# Reading a minibinder interface on a Hyphomonas relaxase

A lone tyrosine stands on a helix at this site, near strands that carry histidines and aliphatic side chains. The target is a relaxase from Hyphomonas, possibly just one domain of it, and the binder is an 87-residue helical miniprotein. All structures and binding outcomes here are predictions, with no measurement behind them.

Target sequence: MIGLASRGKSFGGLTGYLLAGSDRKTPERVDWVATRNLASDNPDVAPHIMKATAAQSKRVQKPVYHLIISWDETDAPEPSQMADVMDKSLERLGLSEHQALYVAHNDTGHKHLHAMINRVDEETGKAWEGKHDRHLLRDVLIEQEREYGWQETPKRSRGKQRSKTKQELAIATRESRDPGRHMGKERSKKLRADLRHSFETSVDWADLDERLNRRGLDLKTSGNGIRVFDGGTYAKLSEVLPPKMNAKKLHNKLGDFAKFQEKRESRRMGSKLKRKRTRKRARERDLDD

Starting binder: DDEEDLELLERVVARAMKGYHEDPDAMIELMAMMLYVLLAQNGGEFRDKIIETLRKYGASDAEIRRVEAKMDEFARYFGYDDDDDDR

Predicted complex (target, then binder):
């Protein structure tokens, strides 16, 4: 992964670029959008809210913090995995409670995620200082490459890295489907409201899955249940259903989840094997050391 | 610091030039955004390093001018004007 950060003056300027491109004519490149610590999930409203919050600090000249994360072409992160990496980056930086807009693009062979973050804390009105932000960002991205098994960042000095055993790799593969914690009641309640239309109008599981993916969300199984992941945290599917809908009614409406899951897992397994072969070839060549 | 940012510069340009042929316009826009971020962190002297690196990875003078024009456009959006009522 490549991680970059800058400070800027304009929430509206950056949002305009992220949603429509520099010419205002490329909105189709937007793959998915998510928010953090914002009451609205509408990306067009986000810059106005964030500008108003930033006005609490009279001293801050560049209230916008812009993060870019770009994955290697051999990596295919899911939306919730991309969001998880960004969430963990913000946590490491001390920005987990700050307002943010995430915008993912699909216009190149590389997955990339932008975050527009408010340096001004909504609760305190104080601007985040960001000491050592570039170093902390590099460290957290290296950790995430190892956790997800993505292409490792080249280092100036290669530290010794303990090779995982076959058992550890098998455990990590299983754990990658269930490493999260519950997102909490407030986030679940907001997600339930935000997803109401998607649940009411989806015609099958593939349609629902696609709509959730456009919000940075992923459906994953856990035992006999289904979870909705928002970054590294989840809610049970039953917790985010419309008031008049239960799991039974949803399954009757959308069809056989097991068949949908088999098709999706087959596609995901094919992508994992392709990525493994690419990593194996890169490792065997070892040309940069 | 400077060594780390020079490494990032090399990686940004190498990656973008490797994937360039599939969608040159999208790749130039992404690369210019990332290079603008690096320039904003390191100041005006870093621009010469950016141009040198672009040439090293095979960018034409026309491609370099397009990247620089995009970087200057981003500076207007994000860095120079804080009175952006709509954008």
């Amino acid at each position: 992964m490549i991680g970059l950060a800058s400070r800027g003056k304009s929430f509206g300027g950056l949002t305009g670029y992220l949603l429509a491109g520099s010419d205002r004519k490329t909105p189709e490149r937007v793959d998915w959008v998510a928010t953090r610590n914002l009451a609205s999930d509408n990306p067009d409203v986000a810059p106005h809210i964030m500008k108003a919050t930033a006005a609490q600090s009279k001293r801050v000249q560049k209230p916008v913090y812009h993060l870019i994360i770009s994955w290697d072409e051999t990596d295919a992160p899911e939306p919730s995995q991309m969001a998880d990496v960004m969430d963990k980056s913000l946590e490491r930086l001390g920005l987990s409670e700050h307002q943010a807009l995430y915008v993912a693009h699909n216009d190149t062979g590389h997955k990339h995620l932008h975050a527009m973050i408010n340096r001004v804390d909504e609760e305190t009105g104080k601007a985040w200082e960001g000491k050592h932000d570039r170093h902390l960002l590099r460290d957290v991205l290296i950790e995430q490459e190892r956790e997800y098994g993505w292409q490792e960042t080249p280092k100036r000095s290669r530290g010794k890295q303990r090779s995982k055993t076959k058992q550890e790799l098998a455990i990590a593969t299983r754990e990658s489907r269930d490493p999260g914690r519950h997102m909490g009641k407030e986030r679940s309640k907001k997600l339930r409201a935000d997803l109401r239309h998607s649940f009411e109008t989806s015609v099958d599981w593939a349609d629902l899955d696609e709509r959730l993916n456009r919000r940075g969300l992923d459906l994953k199984t856990s035992g006999n249940g289904i979870r909705v992941f928002d970054g590294g945290t989840y809610a049970k599917l039953s917790e985010v259903l419309p008031p008049k809908m239960n799991a039974k009614k949803l399954h009757n409406k959308l069809g056989d989840f097991a068949k949908f899951q088999e098709k999706r897992e087959s596609r995901r397994m094919g992508s994992k094997l392709k990525r493994k072969r690419t990593r194996k070839r890169a490792r065997e060549r070892d040309l940069d050391d | 610091d400077d060594e780390e940012d020079l490494e990032l510069l090399e990686r940004v340009v190498a990656r973008a030039m490797k994937g360039y042929h599939e969608d040159p316009d999208a790749m130039i826009e992404l690369m210019a955004m990332m290079l603008y971020v690096l320039l904003a962190q390191n100041g005006g002297e870093f621009r010469d390093k950016i141009i040198e690196t672009l040439r090293k990875y095979g960018a034409s003078d026309a491609e370099i001018r397009r990247v620089e024009a995009k970087m200057d456009e981003f500076a207007r959006y994000f860095g120079y004007d804080d009175d952006d009522d709509d954008r």

Each step edits the template, meaning the best binder so far, and is judged against it. Edited residues always belong to the binder.

## Step 1

What follows from R11W with R87I? In helix 1, R11 hydrogen-bonds to the backbone of target M1 and rests against I2; the terminal R87 has no stable contact.

Predicted binding is sharply reduced. W11 reaches target I2, D72, T153 and P154, while I87 stays free. The hydrogen bond is gone, and binder V12 and R15 leave target I2, so the ring may disturb more than it adds.

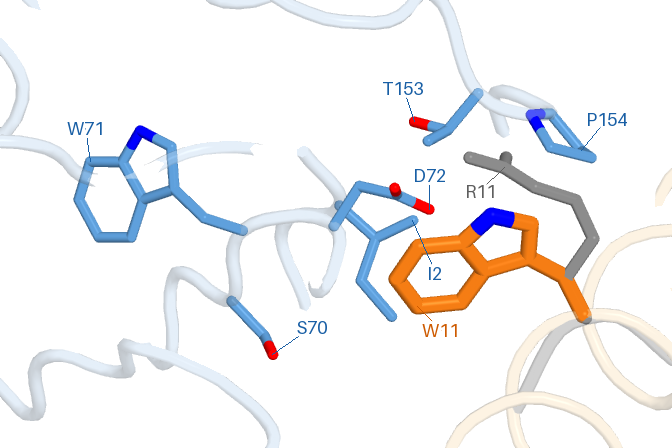
R11W near target I2, D72, T153 and P154, with the old side chain gray, the new one orange and target residues blue. Here and below, any dashes link polar atoms that lie close in one sampled model; the discussion ignores those that don't recur across predictions.

## Step 2

How do M27R and E29L fare in helix 2? M27 lies against target T108. E29 touches target Y17, hydrogen-bonds to S22 and forms a salt bridge with R29.

The pair scores far below the template. R27 finds no lasting partner, and L29 only grazes target S22 and R29. Leucine cannot replace a carboxylate's polar bonds, a likely part of the cost.

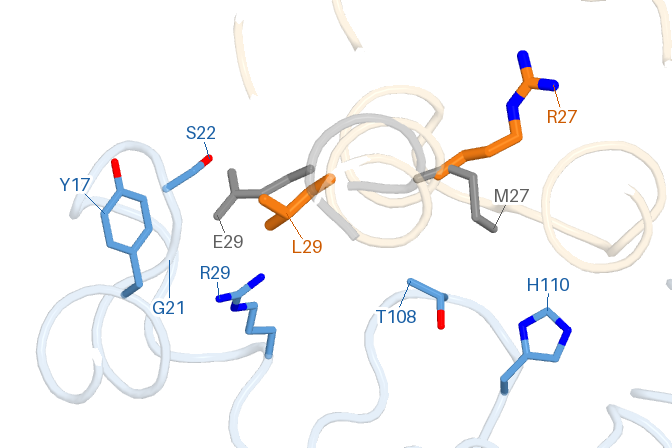
E29L and M27R with target Y17, S22, R29 and T108.

## Step 3

A26 touches target D107, and V37, further along helix 2, sits on the strand residues L4, A5 and S6. What do A26Q and V37N do?

Computed binding goes down. Q26 merely brushes its loop. N37 hydrogen-bonds to target S6 but gives up L4 and A5, perhaps a poor exchange for nonpolar packing.

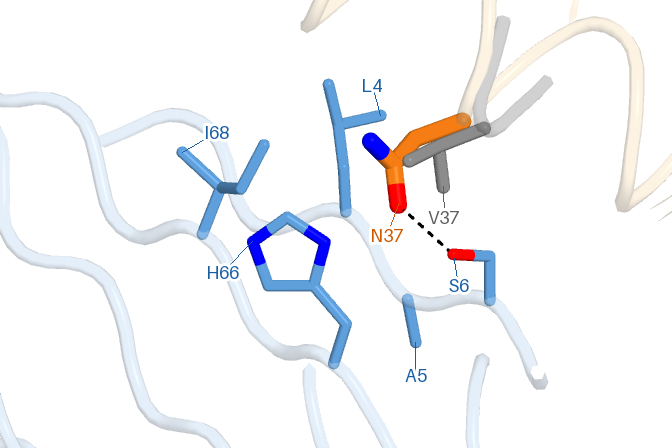
V37N beside target L4, A5 and S6.

## Step 4

What about F78H with G79Y in helix 4? F78 contacts target G13, L14 and Y17 and makes a backbone hydrogen bond with K9, which G79 scarcely touches.

The calculation disfavors them. H78 keeps the backbone bond but now lies against target G8 and H66, while Y79 reaches K62. Losing phenylalanine's hydrophobic contact with the target helix may be responsible.

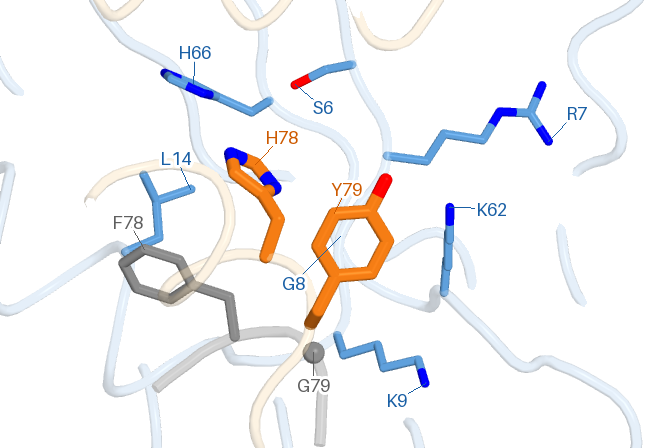
F78H and G79Y with target G8, K9, L14, K62 and H66.

## Step 5

Does M27R behave differently alongside L30I? M27 rests on target T108, and L30 on T108 and H112.

This design scores below the template. I30 keeps leucine's partners, whereas R27 again has none. Suspicion falls on the arginine, though it is never tested alone.

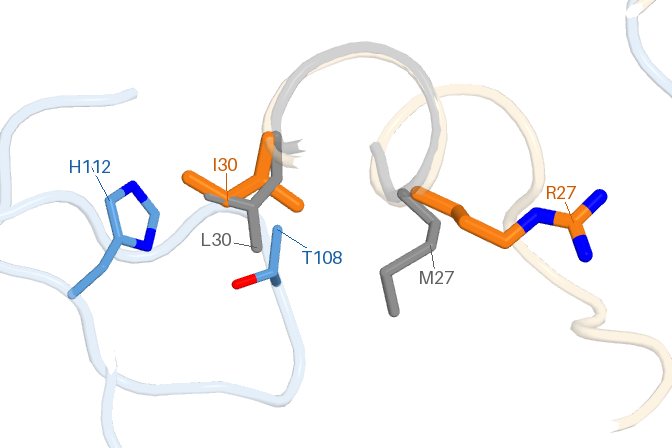
L30I and M27R near target T108 and H112.

## Step 6

What happens with V37H alone, where valine covers target L4, A5 and S6?

Predicted binding is improved, and this becomes the template. H37 retains those contacts, extends to target H66 and I68, and hydrogen-bonds to S6 and H66. The imidazole seems to suit a partly polar sheet because it can pack and bond at once.

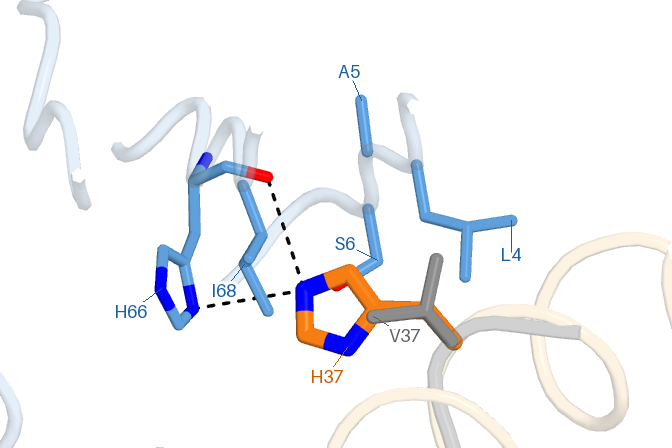
V37H with target L4, A5, S6, H66 and I68.

## Step 7

In helix 1, R15 touches target I2 and H110 and hydrogen-bonds to S70 and the W71 backbone; D48, in helix 3, has no regular partner. Where do R15W and D48E lead?

Computed binding falls. W15 spreads across target I2, S70, W71, D72 and H110 without arginine's hydrogen bonds, and E48 remains unengaged. Helix 2 also loses contacts with target Y17, I68 and D107, which may contribute.

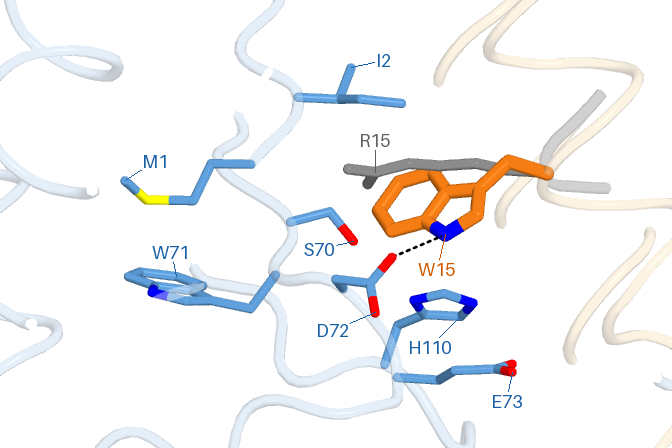
R15W among target I2, S70, W71, D72 and H110.

## Step 8

Does K70R matter, when this helix 4 lysine now only skims target S22?

It scores below the template. R70 hardly touches target Y17 or S22, so local contacts explain little. The binder shifts, losing contacts with target D107, H110 and P154.

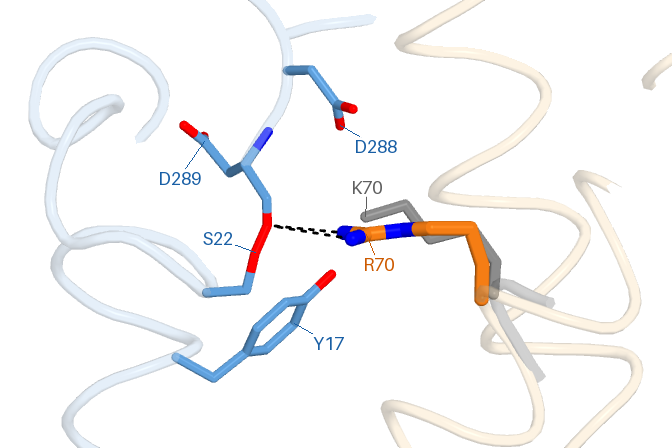
K70R near target Y17 and S22.

## Step 9

What of R11V with H37Y? R11 bonds to the target M1 backbone and touches I2 and P154; H37 spans the strands, bonding to S6 and H66.

Predicted binding is reduced. V11 keeps the packing but loses the bond. Y37 still bonds to target H66 but loses L4 and the S6 bond. Either edit could account for the drop.

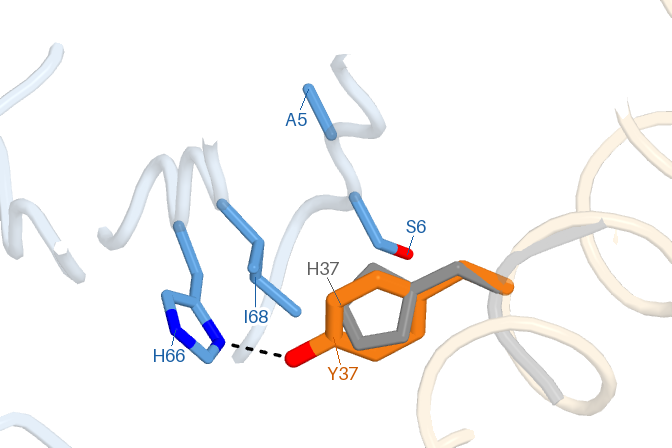
H37Y with target A5, S6, H66 and I68.

## Step 10

Y20, in helix 1, makes no persistent target contact, while the loop residue Y80 lies on target R7 and G8 and hydrogen-bonds to H66. How do Y20I and Y80R compare?

They score above the template and are both carried forward. Yet I20 has no partner, and R80 only brushes target K9 and S10. The binder resettles, with its D82 bonding to target S10 and the F11 backbone, so the benefit may be indirect.

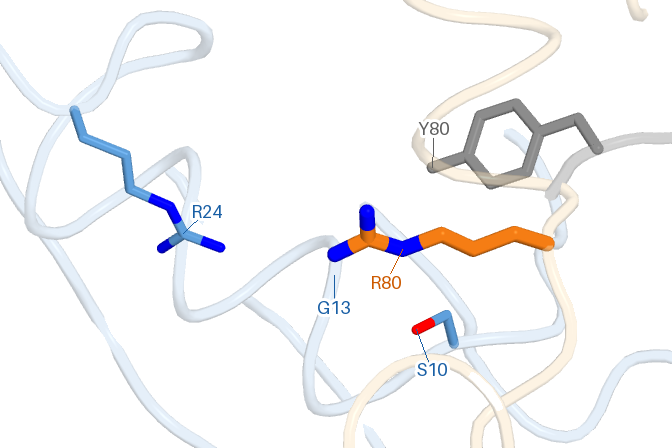
Y80R near target S10, G13 and R24.

## Step 11

Suppose R80Y restores the tyrosine, replacing that light touch on target K9 and S10. What then?

Predicted binding is essentially unchanged, and the template keeps R80. Y80 returns to target R7 and G8; binder D82 loses its bonds as D86 pairs with target R7 and R119. This points to Y20I as the source of the previous gain, for reasons the contacts do not reveal.

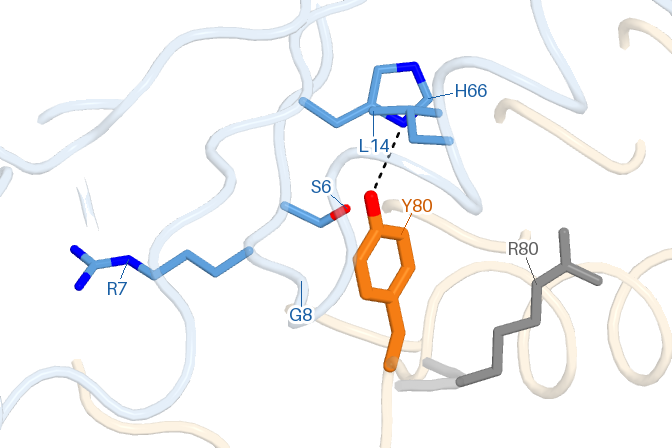
R80Y beside target S6, R7, G8 and H66.

## Step 12

How does R15W fare with L30Y? R15 currently touches target I2 and bonds to S70 and H110, while L30 rests on T108 and H112.

The calculation favors the pair, and both enter the template. W15 covers target M1, I2, S70, W71, D72 and H110. Y30 keeps leucine's contacts, adds H110 and hydrogen-bonds to S70. Tyrosine may supply the bond that tryptophan gives up, which would fit step 7, but neither edit is isolated.

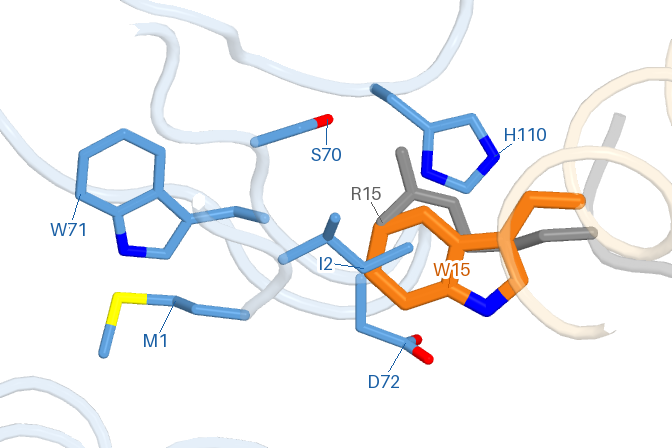
R15W with target M1, I2, S70, W71, D72 and H110.

## Step 13

What comes of D1F with R80Y? The terminal D1 just grazes target R134, as R80 does K9 and S10.

Computed binding stays about level, and the template stands. F1 holds no contact and Y80 scarcely reaches target K62, suggesting that neither position bears much load.

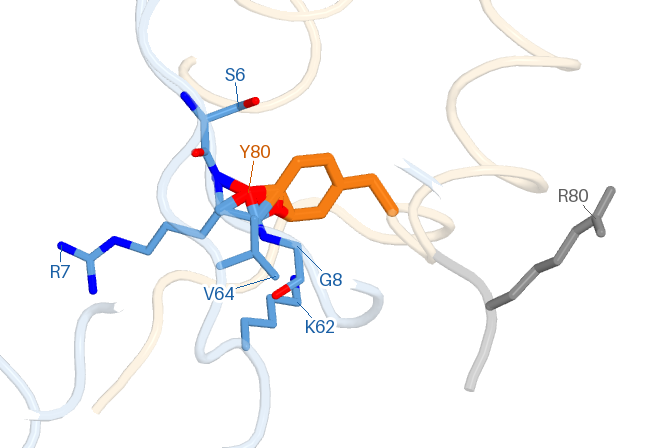
R80Y near target R7, G8 and K62.

## Step 14

In helix 4, F74 contacts target L14, Y17 and H66. F78 fits among S6, R7, G8, L14, V64 and H66, with backbone bonds to K9 and S10. What do F74L and F78P do?

Predicted binding goes down. L74 retains only target Y17, and P78 barely meets G8, K9 and S10. Both rings are gone, and proline has no backbone NH to donate, so packing and hydrogen bonding probably both suffer.

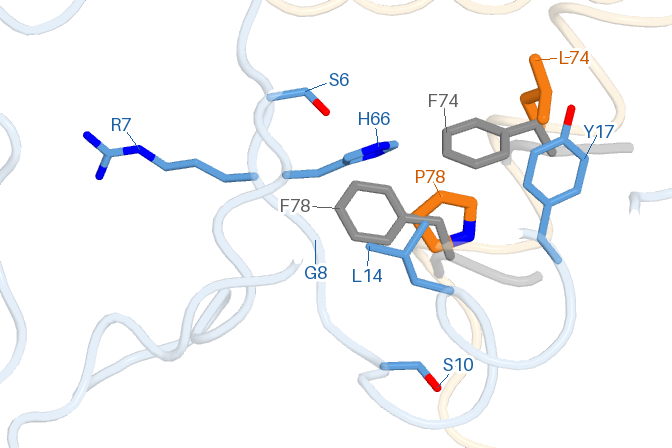
F78P and F74L with target G8, S10, L14, Y17 and H66.

## What the target asks for

The best design comes from step 12 and carries R15W, Y20I, L30Y, V37H and Y80R. It scores far above the start, with a confidently modelled interface.

Final binder: DDEEDLELLERVVAWAMKGIHEDPDAMIEYMAMMLYHLLAQNGGEFRDKIIETLRKYGASDAEIRRVEAKMDEFARYFGRDDDDDDR

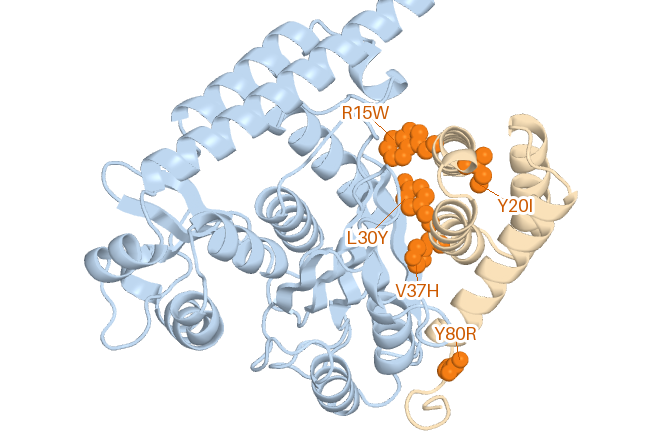
The final complex, with the target pale blue, the binder pale orange and side chains changed from the start as orange spheres.

The predictions favor histidine at binder position 37, packing across the target strands while bonding to S6 and H66; this is the only gain from a single edit. They favor W15 together with Y30 around target S70 and H110, and phenylalanines at 74 and 78 against target L14 and H66. Isoleucine at 20 appears helpful without touching the target, while position 80 accepts arginine or tyrosine.

Around that core, the favored designs keep R11 bonded to the target M1 backbone, M27 on target T108 and E29 paired with target R29. Binder E4 and D5 meet target R138 and R134 in salt bridges, though no step tests them.

The calculation disfavors K70R, along with designs that strip the polar bonds from 11 or 29, put arginine at 27, place asparagine or tyrosine at 37, or replace the phenylalanines of helix 4. Apart from K70R, these warnings come from paired edits, so the blame for any one remains uncertain.